The target is a flavin reductase-like domain-containing protein from Hyphomicrobiales.

Target sequence: MPPDDVELRRVFGHFATGVAVVTAQSGEGRAGVTVNSFSSLSLKPPLVLFSLTRSLRSLPVFLEAGRIGINILAAGQRDISHRFATMGADKWADTPLSVGPHGAILIDDALAHLECERHEAVDGGDHVILICRVLDVRANPGDPLMFYRGGYLPESGGRGGSTLGRSADRVTRARS

Starting nanobody, numbered sequentially: EVQLVESGGGLVQAGGSLRLSCVASGIIPDNTVMAWYRQPPGNERDWVATIKGSITNYADSVKGRFTVSRDNAKNTLYLQMNSLEPEDTATYYCWDLRRNIWGQGTLVTVSS

Backbone model:
């Protein structure tokens, strides 16, 4: 019998990840969403990928954007991670933002920034895989925000929950 | 609610210059990201230039020709466009990133 979604997510969560916020702008839309599905792909050409659920309201913004920002979060940025992961949250008002030298929306003080252009969108079942060509990178000193079995590391005592339960196969909606 | 109104567009010959203005109905804080975008006929809106405080960034296609600046006393953002080319023909929009507020646009047409 095929495993159900709950069992799949439970097992997938054993693969610890960093946390990133991906950003885009197209037309009058702007988008930002927390993912843990970021992966490097290629050095020549320089490619990376992440996946987004097809139900994401802001998916068309990512599919049409000329520039995509990837903001690898620092350990102290749990609040930003939660903000861009929560449906209906006002994520933009309190987030320190910049625009990078290639036009990508960037989150200030992230551990690393990538400015990218979209290379290809690939069908991934209930997700779309976005393959992006990297135009520029920057990294800062610090520790990464880590995600493991539905929670951030290090464990902050007693806390675990659905708001922290995102994985590579789950993408929250971005606010429009 | 803050509103943005662009002006200064028009018809200009290739090689010419224009200065666009974007007047805000309220204060534009110095630490707010403001930007110019443009939408060529039949195409999507493309990034042109950004200003946050004294930091400016430009799309490769306009570097050296366009300059973004602001006058905080007038709540106005400017785009100085020099050495205009027909490819610069577009409706130009001002954008407040944090509030996601756009102006109505001002049309620039560059004739050969």
């Amino acid at each position: 019998m095929p495993p159900d979604d709950v069992e799949l997510r439970r097992v997938f969560g054993h693969f610890a990840t960093g946390v990133a916020v991906v950003t885009a702008q197209s037309g009058e839309g702007r988008a930002g969403v927390t993912v843990n599905s970021f992966s490097s792909l290629s050095l020549k050409p320089p490619l990376v990928l992440f996946s987004l659920t097809r139900s994401l309201r802001s998916l068309p913004v990512f599919l049409e954007a000329g520039r995509i920002g990837i903001n690898i979060l620092a350990a102290g940025q749990r609040d930003i991670s939660h903000r861009f992961a929560t449906m209906g949250a006002d994520k933009w008002a309190d987030t320190p933002l910049s625009v990078g030298p290639h036009g990508a929306i960037l989150i200030d003080d992230a551990l690393a920034h990538l400015e990218c252009e979209r290379h290809e969108a690939v069908d991934g079942g209930d997700h779309v895989i976005l393959i992006c060509r990297v135009l520029d990178v920057r990294a800062n000193p610090g520790d990464p925000l880590m995600f493991y079995r539905g929670g951030y590391l290090p464990e902050s005592g007693g806390r675990g929950g659905s708001t922290l339960g995102r994985s590579a196969d789950r993408v929250t909606r971005a606010r429009s | 609610e803050v509103q943005l109104v662009e002006s200064g567009g028009g018809l200009v010959q290739a090689g010419g210059s224009l200065r666009l203005s974007c007047v805000a109905s309220g204060i534009i804080p110095d630490n707010t990201v403001m930007a110019w975008y443009r939408q060529p006929p039949g195409n999507e809106r493309d990034w042109v230039a950004t200003i946050k405080g004294s930091i400016t960034n430009y799309a490769d296609s306009v570097k050296g020709r366009f300059t973004v600046s602001r006058d905080n006393a007038k709540n106005t953002l400017y785009l100085q466009m020099n050495s205009l080319e027909p490819e610069d023909t577009a409706t130009y929009y001002c954008w407040d990133l944090r509030r996601n507020i756009w102006g109505q646009g001002t049309l620039v047409t560059v004739s050969s």

All structures and binding effects here are computed, not measured.

## Mutant 1

Y58W, L97E and R98S alter the starting design, the first reference. Binder Tyr58 grazes target Pro101. In CDR3, Leu97 packs against target Leu97 and Ile105, Arg98 hydrogen-bonds to the target's Ala93 backbone, and both make backbone bonds to target Arg30.

Carrying these mutations, the binder is predicted to bind far worse than the reference. No reliable pose emerges; a carboxylate facing two hydrophobic side chains is one plausible cause.

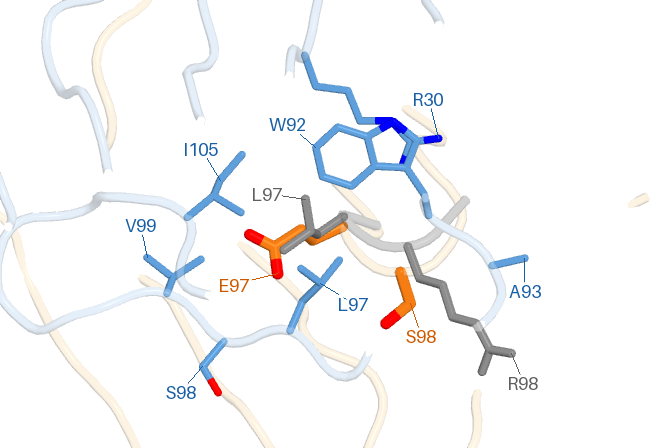
L97E and R98S overlaid on the reference pose near target Arg30, Ala93 and Ile105, with old side chains gray, new ones orange and target residues blue. Throughout, dashed lines are the polar contacts of just the one model drawn; the text follows the consensus of the predictions, so the two can differ.

## Mutant 2

V33L, T50F and K52Y affect CDR1 and CDR2. Binder Val33 and Thr50 rest on target Val99, while Lys52 hydrogen-bonds to target Ser98 and the Leu97 backbone and forms a salt bridge with Asp108.

The prediction is a large affinity loss, with no dependable placement. Crowding around Val99 and losing the salt bridge could both contribute.

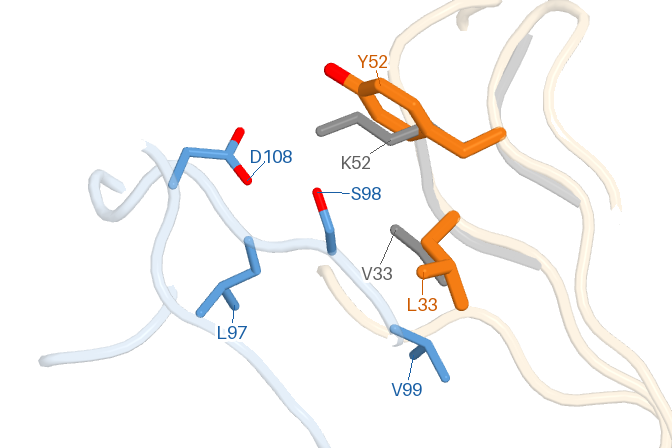
K52Y and V33L overlaid on the reference pose beside target Val99 and Asp108.

## Mutant 3

R98I and R99G remove two CDR3 charges. Binder Arg98 bonds to target Arg30 and Ala93, while Arg99 only brushes Arg30.

The pair seems to enhance predicted affinity and becomes the reference. Ile98 keeps the backbone bond and packs on target Trp92 and Ala93. That packing may help, as may removing a positive charge near Arg30.

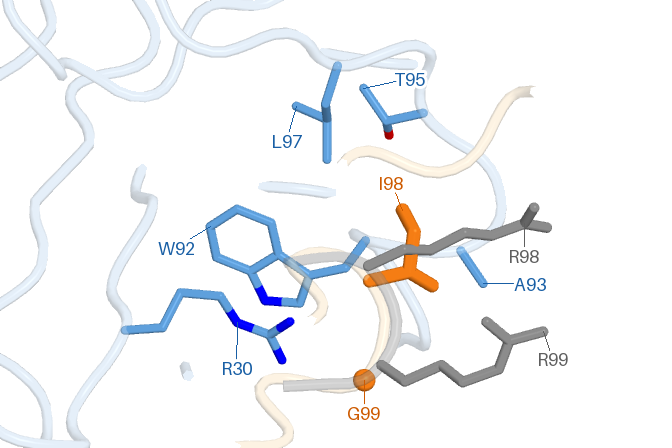
R98I and R99G near target Arg30, Trp92 and Ala93.

## Mutant 4

Consider N57G, L97M and G99R. Binder Asn57 bonds to the target's Val99 backbone and touches Pro101, Leu97 occupies the hydrophobic patch, and Gly99 skims target Arg30.

Computed affinity is sharply lowered. Met97 preserves leucine's contacts and adds target Val99, but Gly57 has no stable contact. The lost CDR2 support or the restored charge at 99 may be responsible.

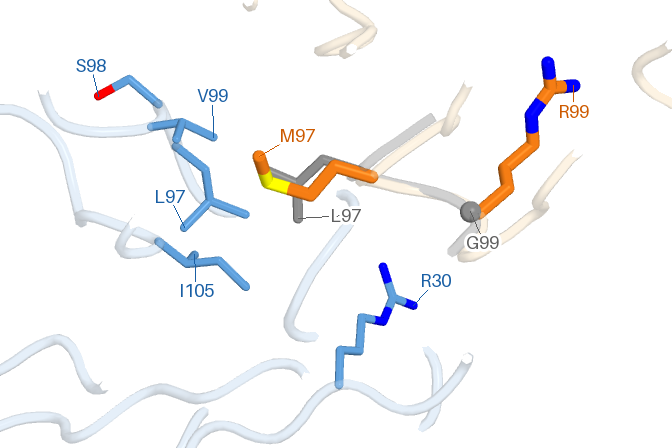
L97M and G99R with target Arg30, Leu97, Val99 and Ile105.

## Mutant 5

K52V and N100L replace two polar binder residues. Lys52 pairs with target Asp108, and Asn100 bonds to the target's Glu28 backbone while lying against Arg30.

With both, the binder is modelled as far weaker than the reference and finds no convincing pose. Neither new side chain can hydrogen-bond, which probably matters here.

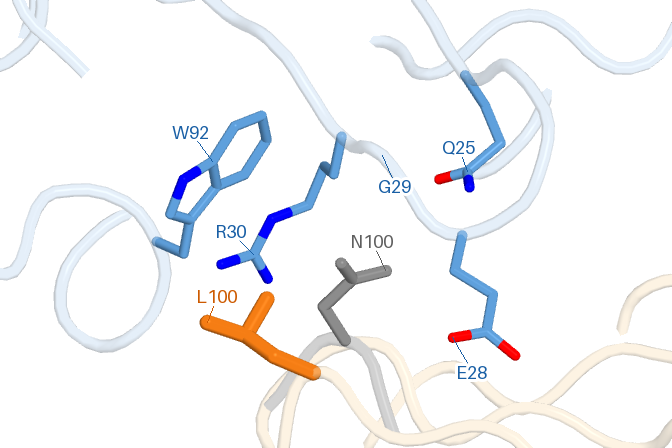
N100L overlaid on the reference pose near target Gln25, Glu28 and Arg30.

## Mutant 6

V33A and Y58H shrink the binder's Val33, which packs on target Ser98 and Val99, and Tyr58, which hardly reaches Pro101.

A predicted affinity loss follows. Ala33 only grazes Val99, and binder Arg45, Asn100 and Trp102 lose target Glu28, although Lys52 regains its bond to Ser98. Thinner packing at 33 is a reasonable suspect.

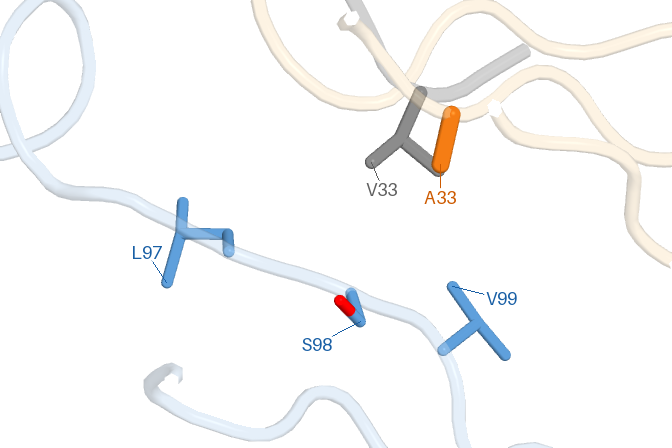
V33A beside target Leu97, Ser98 and Val99.

## Mutant 7

I98L and N100L change the binder's Ile98, against target Trp92 and Ala93, and Asn100, against Glu28 and Arg30.

They seem to diminish predicted affinity greatly, leaving no trustworthy pose. Both mutants with Leu100 behave this way, suggesting a preference for polarity there, though neither isolates it.

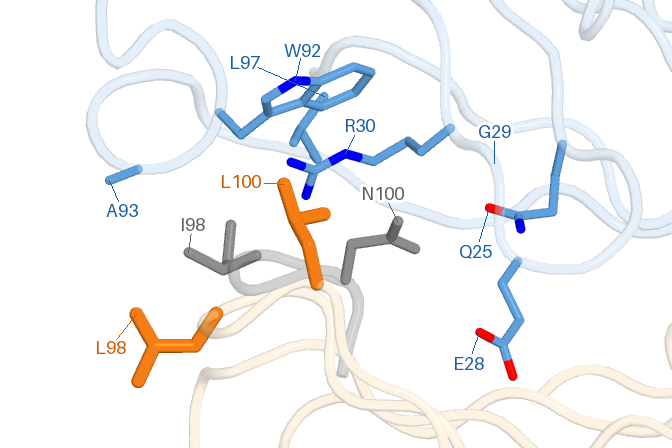
N100L and I98L overlaid on the reference pose around target Glu28, Arg30 and Trp92.

## Mutant 8

Consider I98R and N100D, which put opposite charges where the binder meets target Trp92 and Ala93 and the Glu28 backbone, respectively.

Relative to the reference, expected affinity is lowered. Asp100 hydrogen-bonds to target Gln25 and the Arg30 backbone, but Arg98 keeps only its own backbone bond, and the Glu28 contacts disappear. Giving up isoleucine's packing without replacement may be the cost.

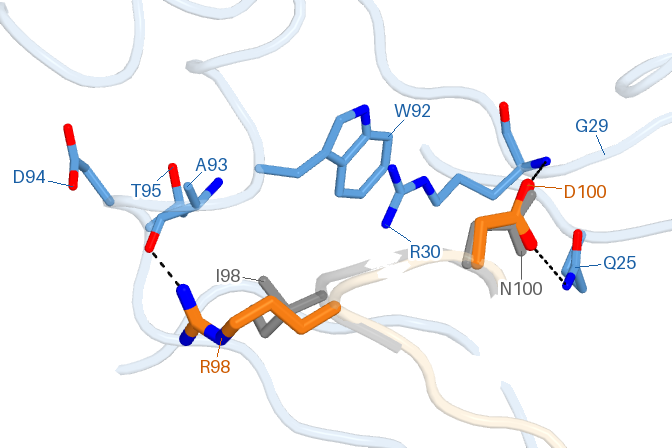
I98R and N100D near target Gln25, Arg30 and Trp92.

## Mutant 9

Y58I, L97S and G99S change two peripheral binder residues, near target Pro101 and Arg30, and the leucine that contacts target Leu97 and Ile105.

This mutant is predicted to bind far worse and cannot be placed with confidence. Serine is probably too small and polar to cover the hydrophobic patch.

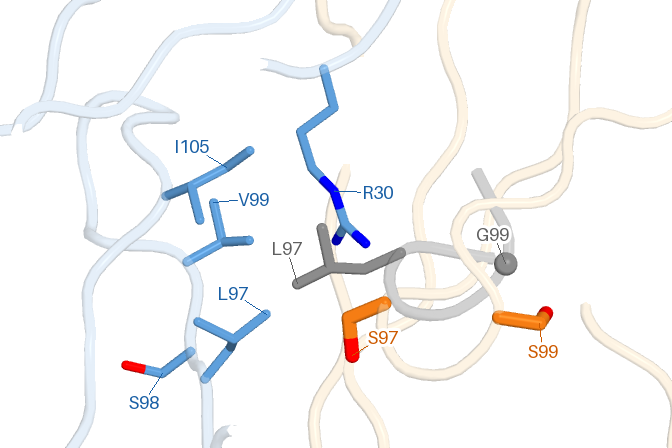
L97S and G99S with target Arg30, Leu97 and Ile105.

## Mutant 10

T50F and Y58F lie in CDR2, where Thr50 packs on target Val99 and Tyr58 lightly touches Pro101.

The computed result is a large affinity loss and no reliable pose. Y58F removes only a hydroxyl, so the bulky ring at 50, shared with mutant 2, is the likelier problem.

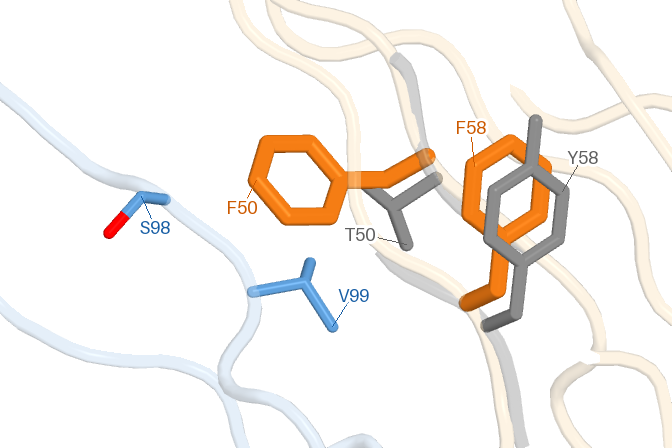
T50F and Y58F near target Ser98 and Val99.

## Mutant 11

L97I and N100Y alter the binder's leucine against target Leu97 and Ile105, and its asparagine against Glu28 and Arg30.

Together they seem to cut predicted affinity severely, with no settled pose. Tyrosine may be too large beside Arg30, or isoleucine's branching may fit the patch poorly.

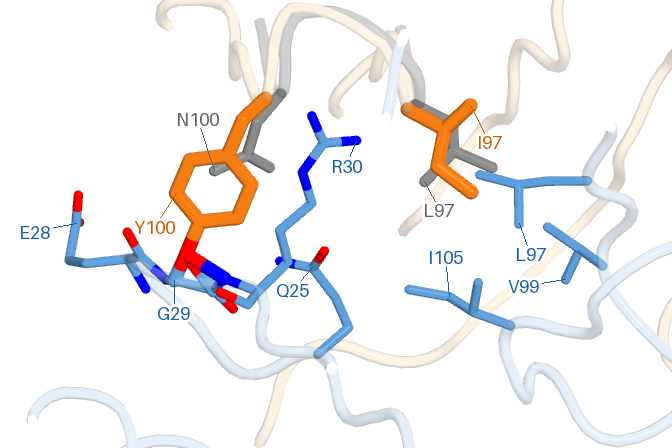
N100Y and L97I near target Glu28, Arg30 and Ile105.

## Mutant 12

Consider N57M and I98E. Binder Asn57 bonds to the target's Val99 backbone, and Ile98 rests on Trp92 and Ala93.

Modelled affinity falls far below the reference, and the pose is uncertain. Glutamate may be ill suited to a surface offering an aromatic ring and backbone carbonyls, though methionine's share is unknown.

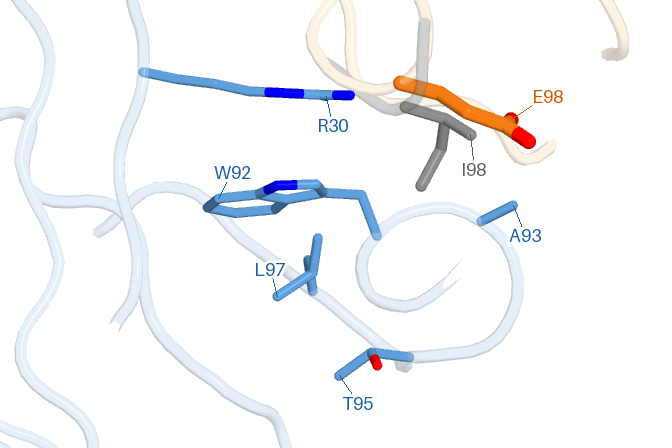
I98E beside target Arg30, Trp92 and Ala93.

## Mutant 13

Y58W and I98T enlarge the binder residue skimming target Pro101 and shorten the one packed on Trp92 and Ala93.

Carrying them, the binder is expected to bind worse than the reference. Trp58 still only skims Pro101, while Thr98 retains just the backbone bond to Arg30. Lost side-chain contact at 98 is the likelier explanation.

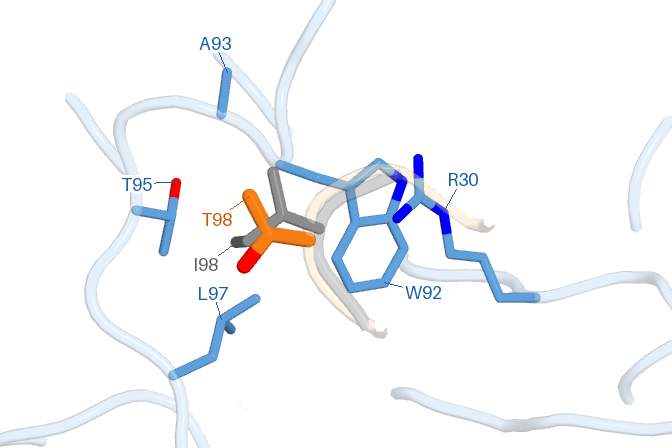
I98T beside target Arg30, Trp92 and Ala93.

## Mutant 14

T32D, T50S and I98R span all three CDRs. Binder Thr32 has no lasting target contact, Thr50 touches target Val99, and Ile98 packs on Trp92 and Ala93.

The prediction is an affinity gain, making this the reference. Ser50 still touches Val99, and Arg98 now hydrogen-bonds to the backbones of target Trp92, Ala93 and Thr95. Binder Lys52 regains Ser98, while the Glu28 contacts go and binder Glu44 approaches the like-charged target Glu64.

Arginine's network plausibly helps, but it was absent in mutant 8, so it may depend on the accompanying residues. Asp32 makes no steady contact that would explain the gain.

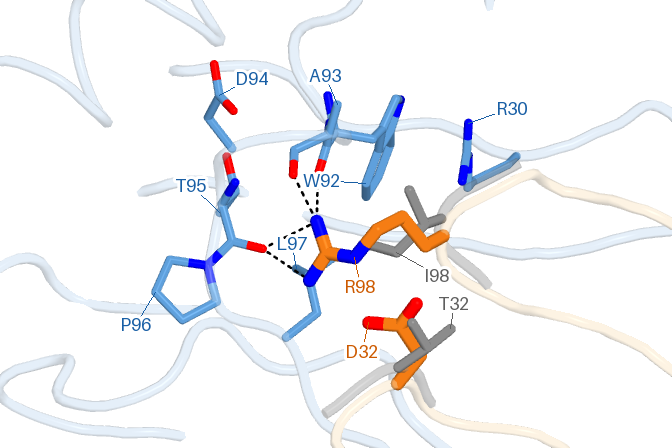
I98R and T32D with target Trp92, Ala93 and Thr95.

## Mutant 15

S50T restores threonine against target Val99, and W95Y replaces the binder tryptophan packed on target Gln25 and Ile105.

The pair seems to diminish predicted affinity greatly, and no credible pose remains. Earlier references accommodate Thr50, so suspicion falls mainly on tyrosine, whose smaller ring may not span both partners.

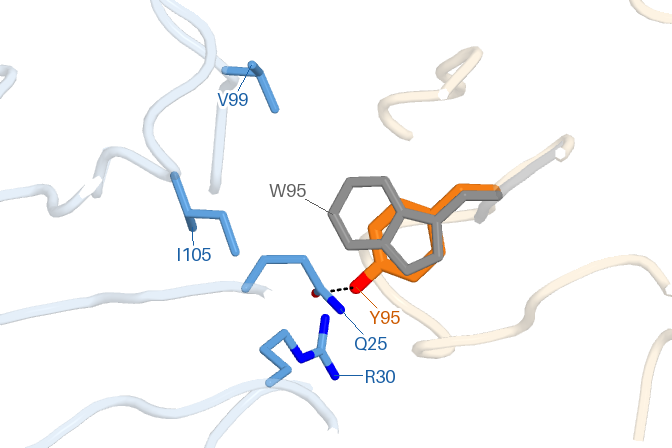
W95Y near target Gln25 and Ile105.

## Mutant 16

Consider N57Y and N100D. Binder Asn57 bonds to the target's Val99 backbone and touches Gly100 and Pro101, while Asn100 now only packs on target Arg30.

Predicted affinity is raised, and this mutant becomes the reference. Tyr57 gives up the hydrogen bond but packs on Gly100 and Pro101, a natural surface for a flat ring. Asp100 bonds to target Gln25 and the Arg30 backbone, and binder Arg45 reaches target Gly27. Unlike in mutant 8, aspartate has no Glu28 bond to forfeit, which may make the exchange more favorable.

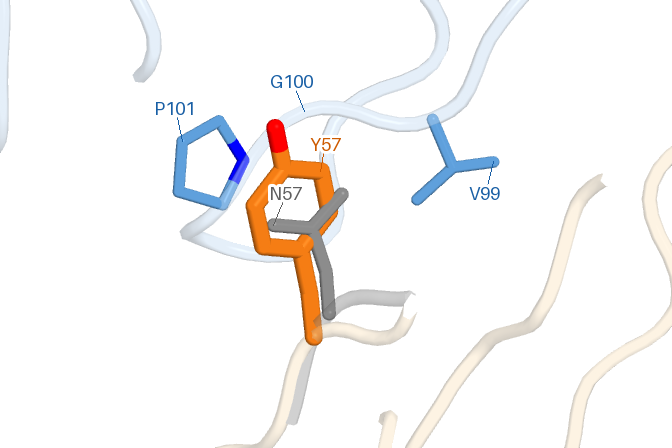
N57Y beside target Val99, Gly100 and Pro101.

## Mutant 17

S50F, Y57F and R98K change the binder's contacts with target Val99, with Gly100 and Pro101, and with the Trp92, Ala93 and Thr95 backbones, respectively.

The binder is predicted to bind far worse than the reference. Like both earlier Phe50 mutants, it lacks a reliable pose, again suggesting too little room beside Val99.

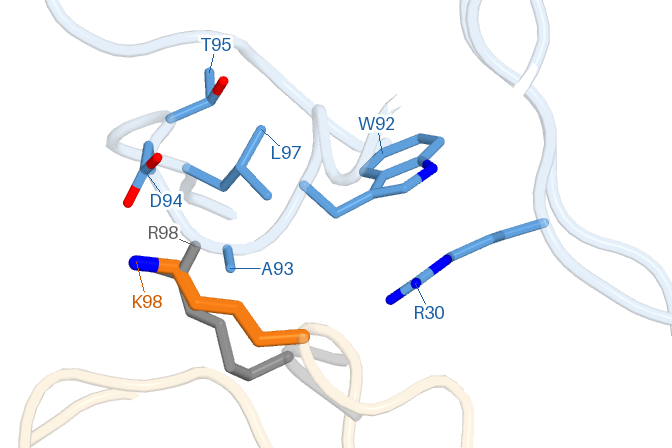
R98K near target Trp92, Ala93 and Thr95.

## Mutant 18

S50T, G53S and R98K alter the binder's Ser50 on target Val99, Gly53, which has no stable contact, and the backbone-binding Arg98.

The computed outcome is a large affinity loss. Thr50 still touches Val99 and Ser53 gains nothing. Lys98 keeps the bonds to target Arg30 and Thr95 but loses Trp92 and Ala93. Its single amine probably cannot replace the branched guanidinium, although the other mutations may contribute.

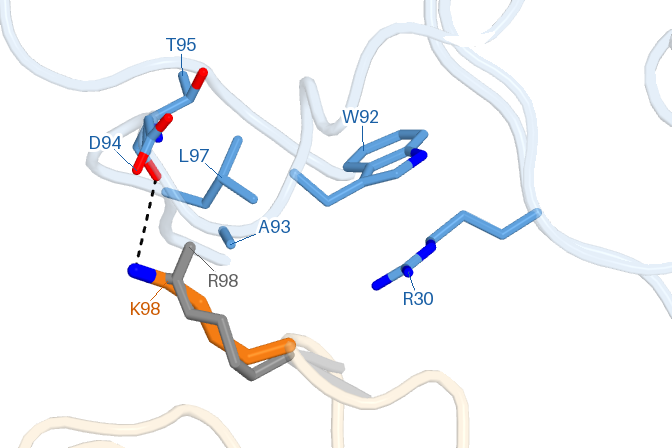
R98K with target Arg30, Trp92, Ala93 and Thr95.

## What the predictions favor

Mutant 16 is the best design, with a confidently modelled interface and far better predicted binding than the start. It carries T32D, T50S, N57Y, R99G and N100D, with position 98 back to arginine.

Final sequence: EVQLVESGGGLVQAGGSLRLSCVASGIIPDNDVMAWYRQPPGNERDWVASIKGSITYYADSVKGRFTVSRDNAKNTLYLQMNSLEPEDTATYYCWDLRGDIWGQGTLVTVSS

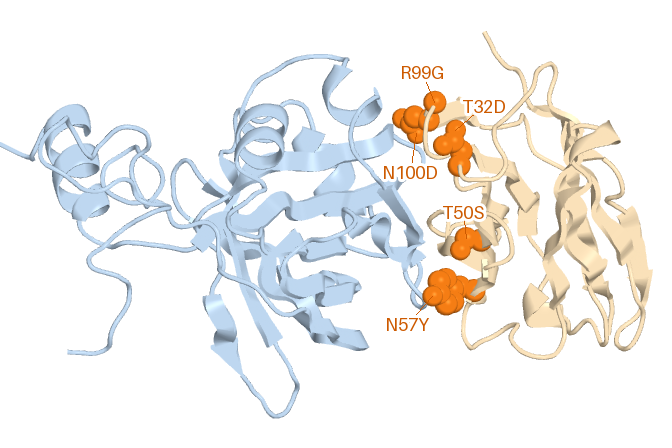
The final complex, with the target pale blue, the binder pale orange and side chains that differ from the start as orange spheres.

In CDR3, the predictions favor Trp95 and Leu97 over target Ile105, with backbone bonds from binder positions 97 and 98 to target Arg30. Position 98 does best when its side chain engages the target's Trp92 region, through isoleucine packing or arginine bonding to several backbone groups. Glycine at 99 and a short polar residue at 100, here aspartate facing target Gln25 and Arg30, complete the loop.

Along the target stretch from Leu97 to Gly103, they favor binder Val33, a small residue at 50, Tyr57 against Pro101 and the unchanged framework Trp47. Lys52 supplies the salt bridge to target Asp108, whereas contacts with target Glu28 appear dispensable.

They disfavor phenylalanine at binder position 50, polar residues at 97, lysine or glutamate at 98, leucine or tyrosine at 100, and replacing Lys52 or Trp95. Every mutant combines several mutations, so each single-position preference remains an inference.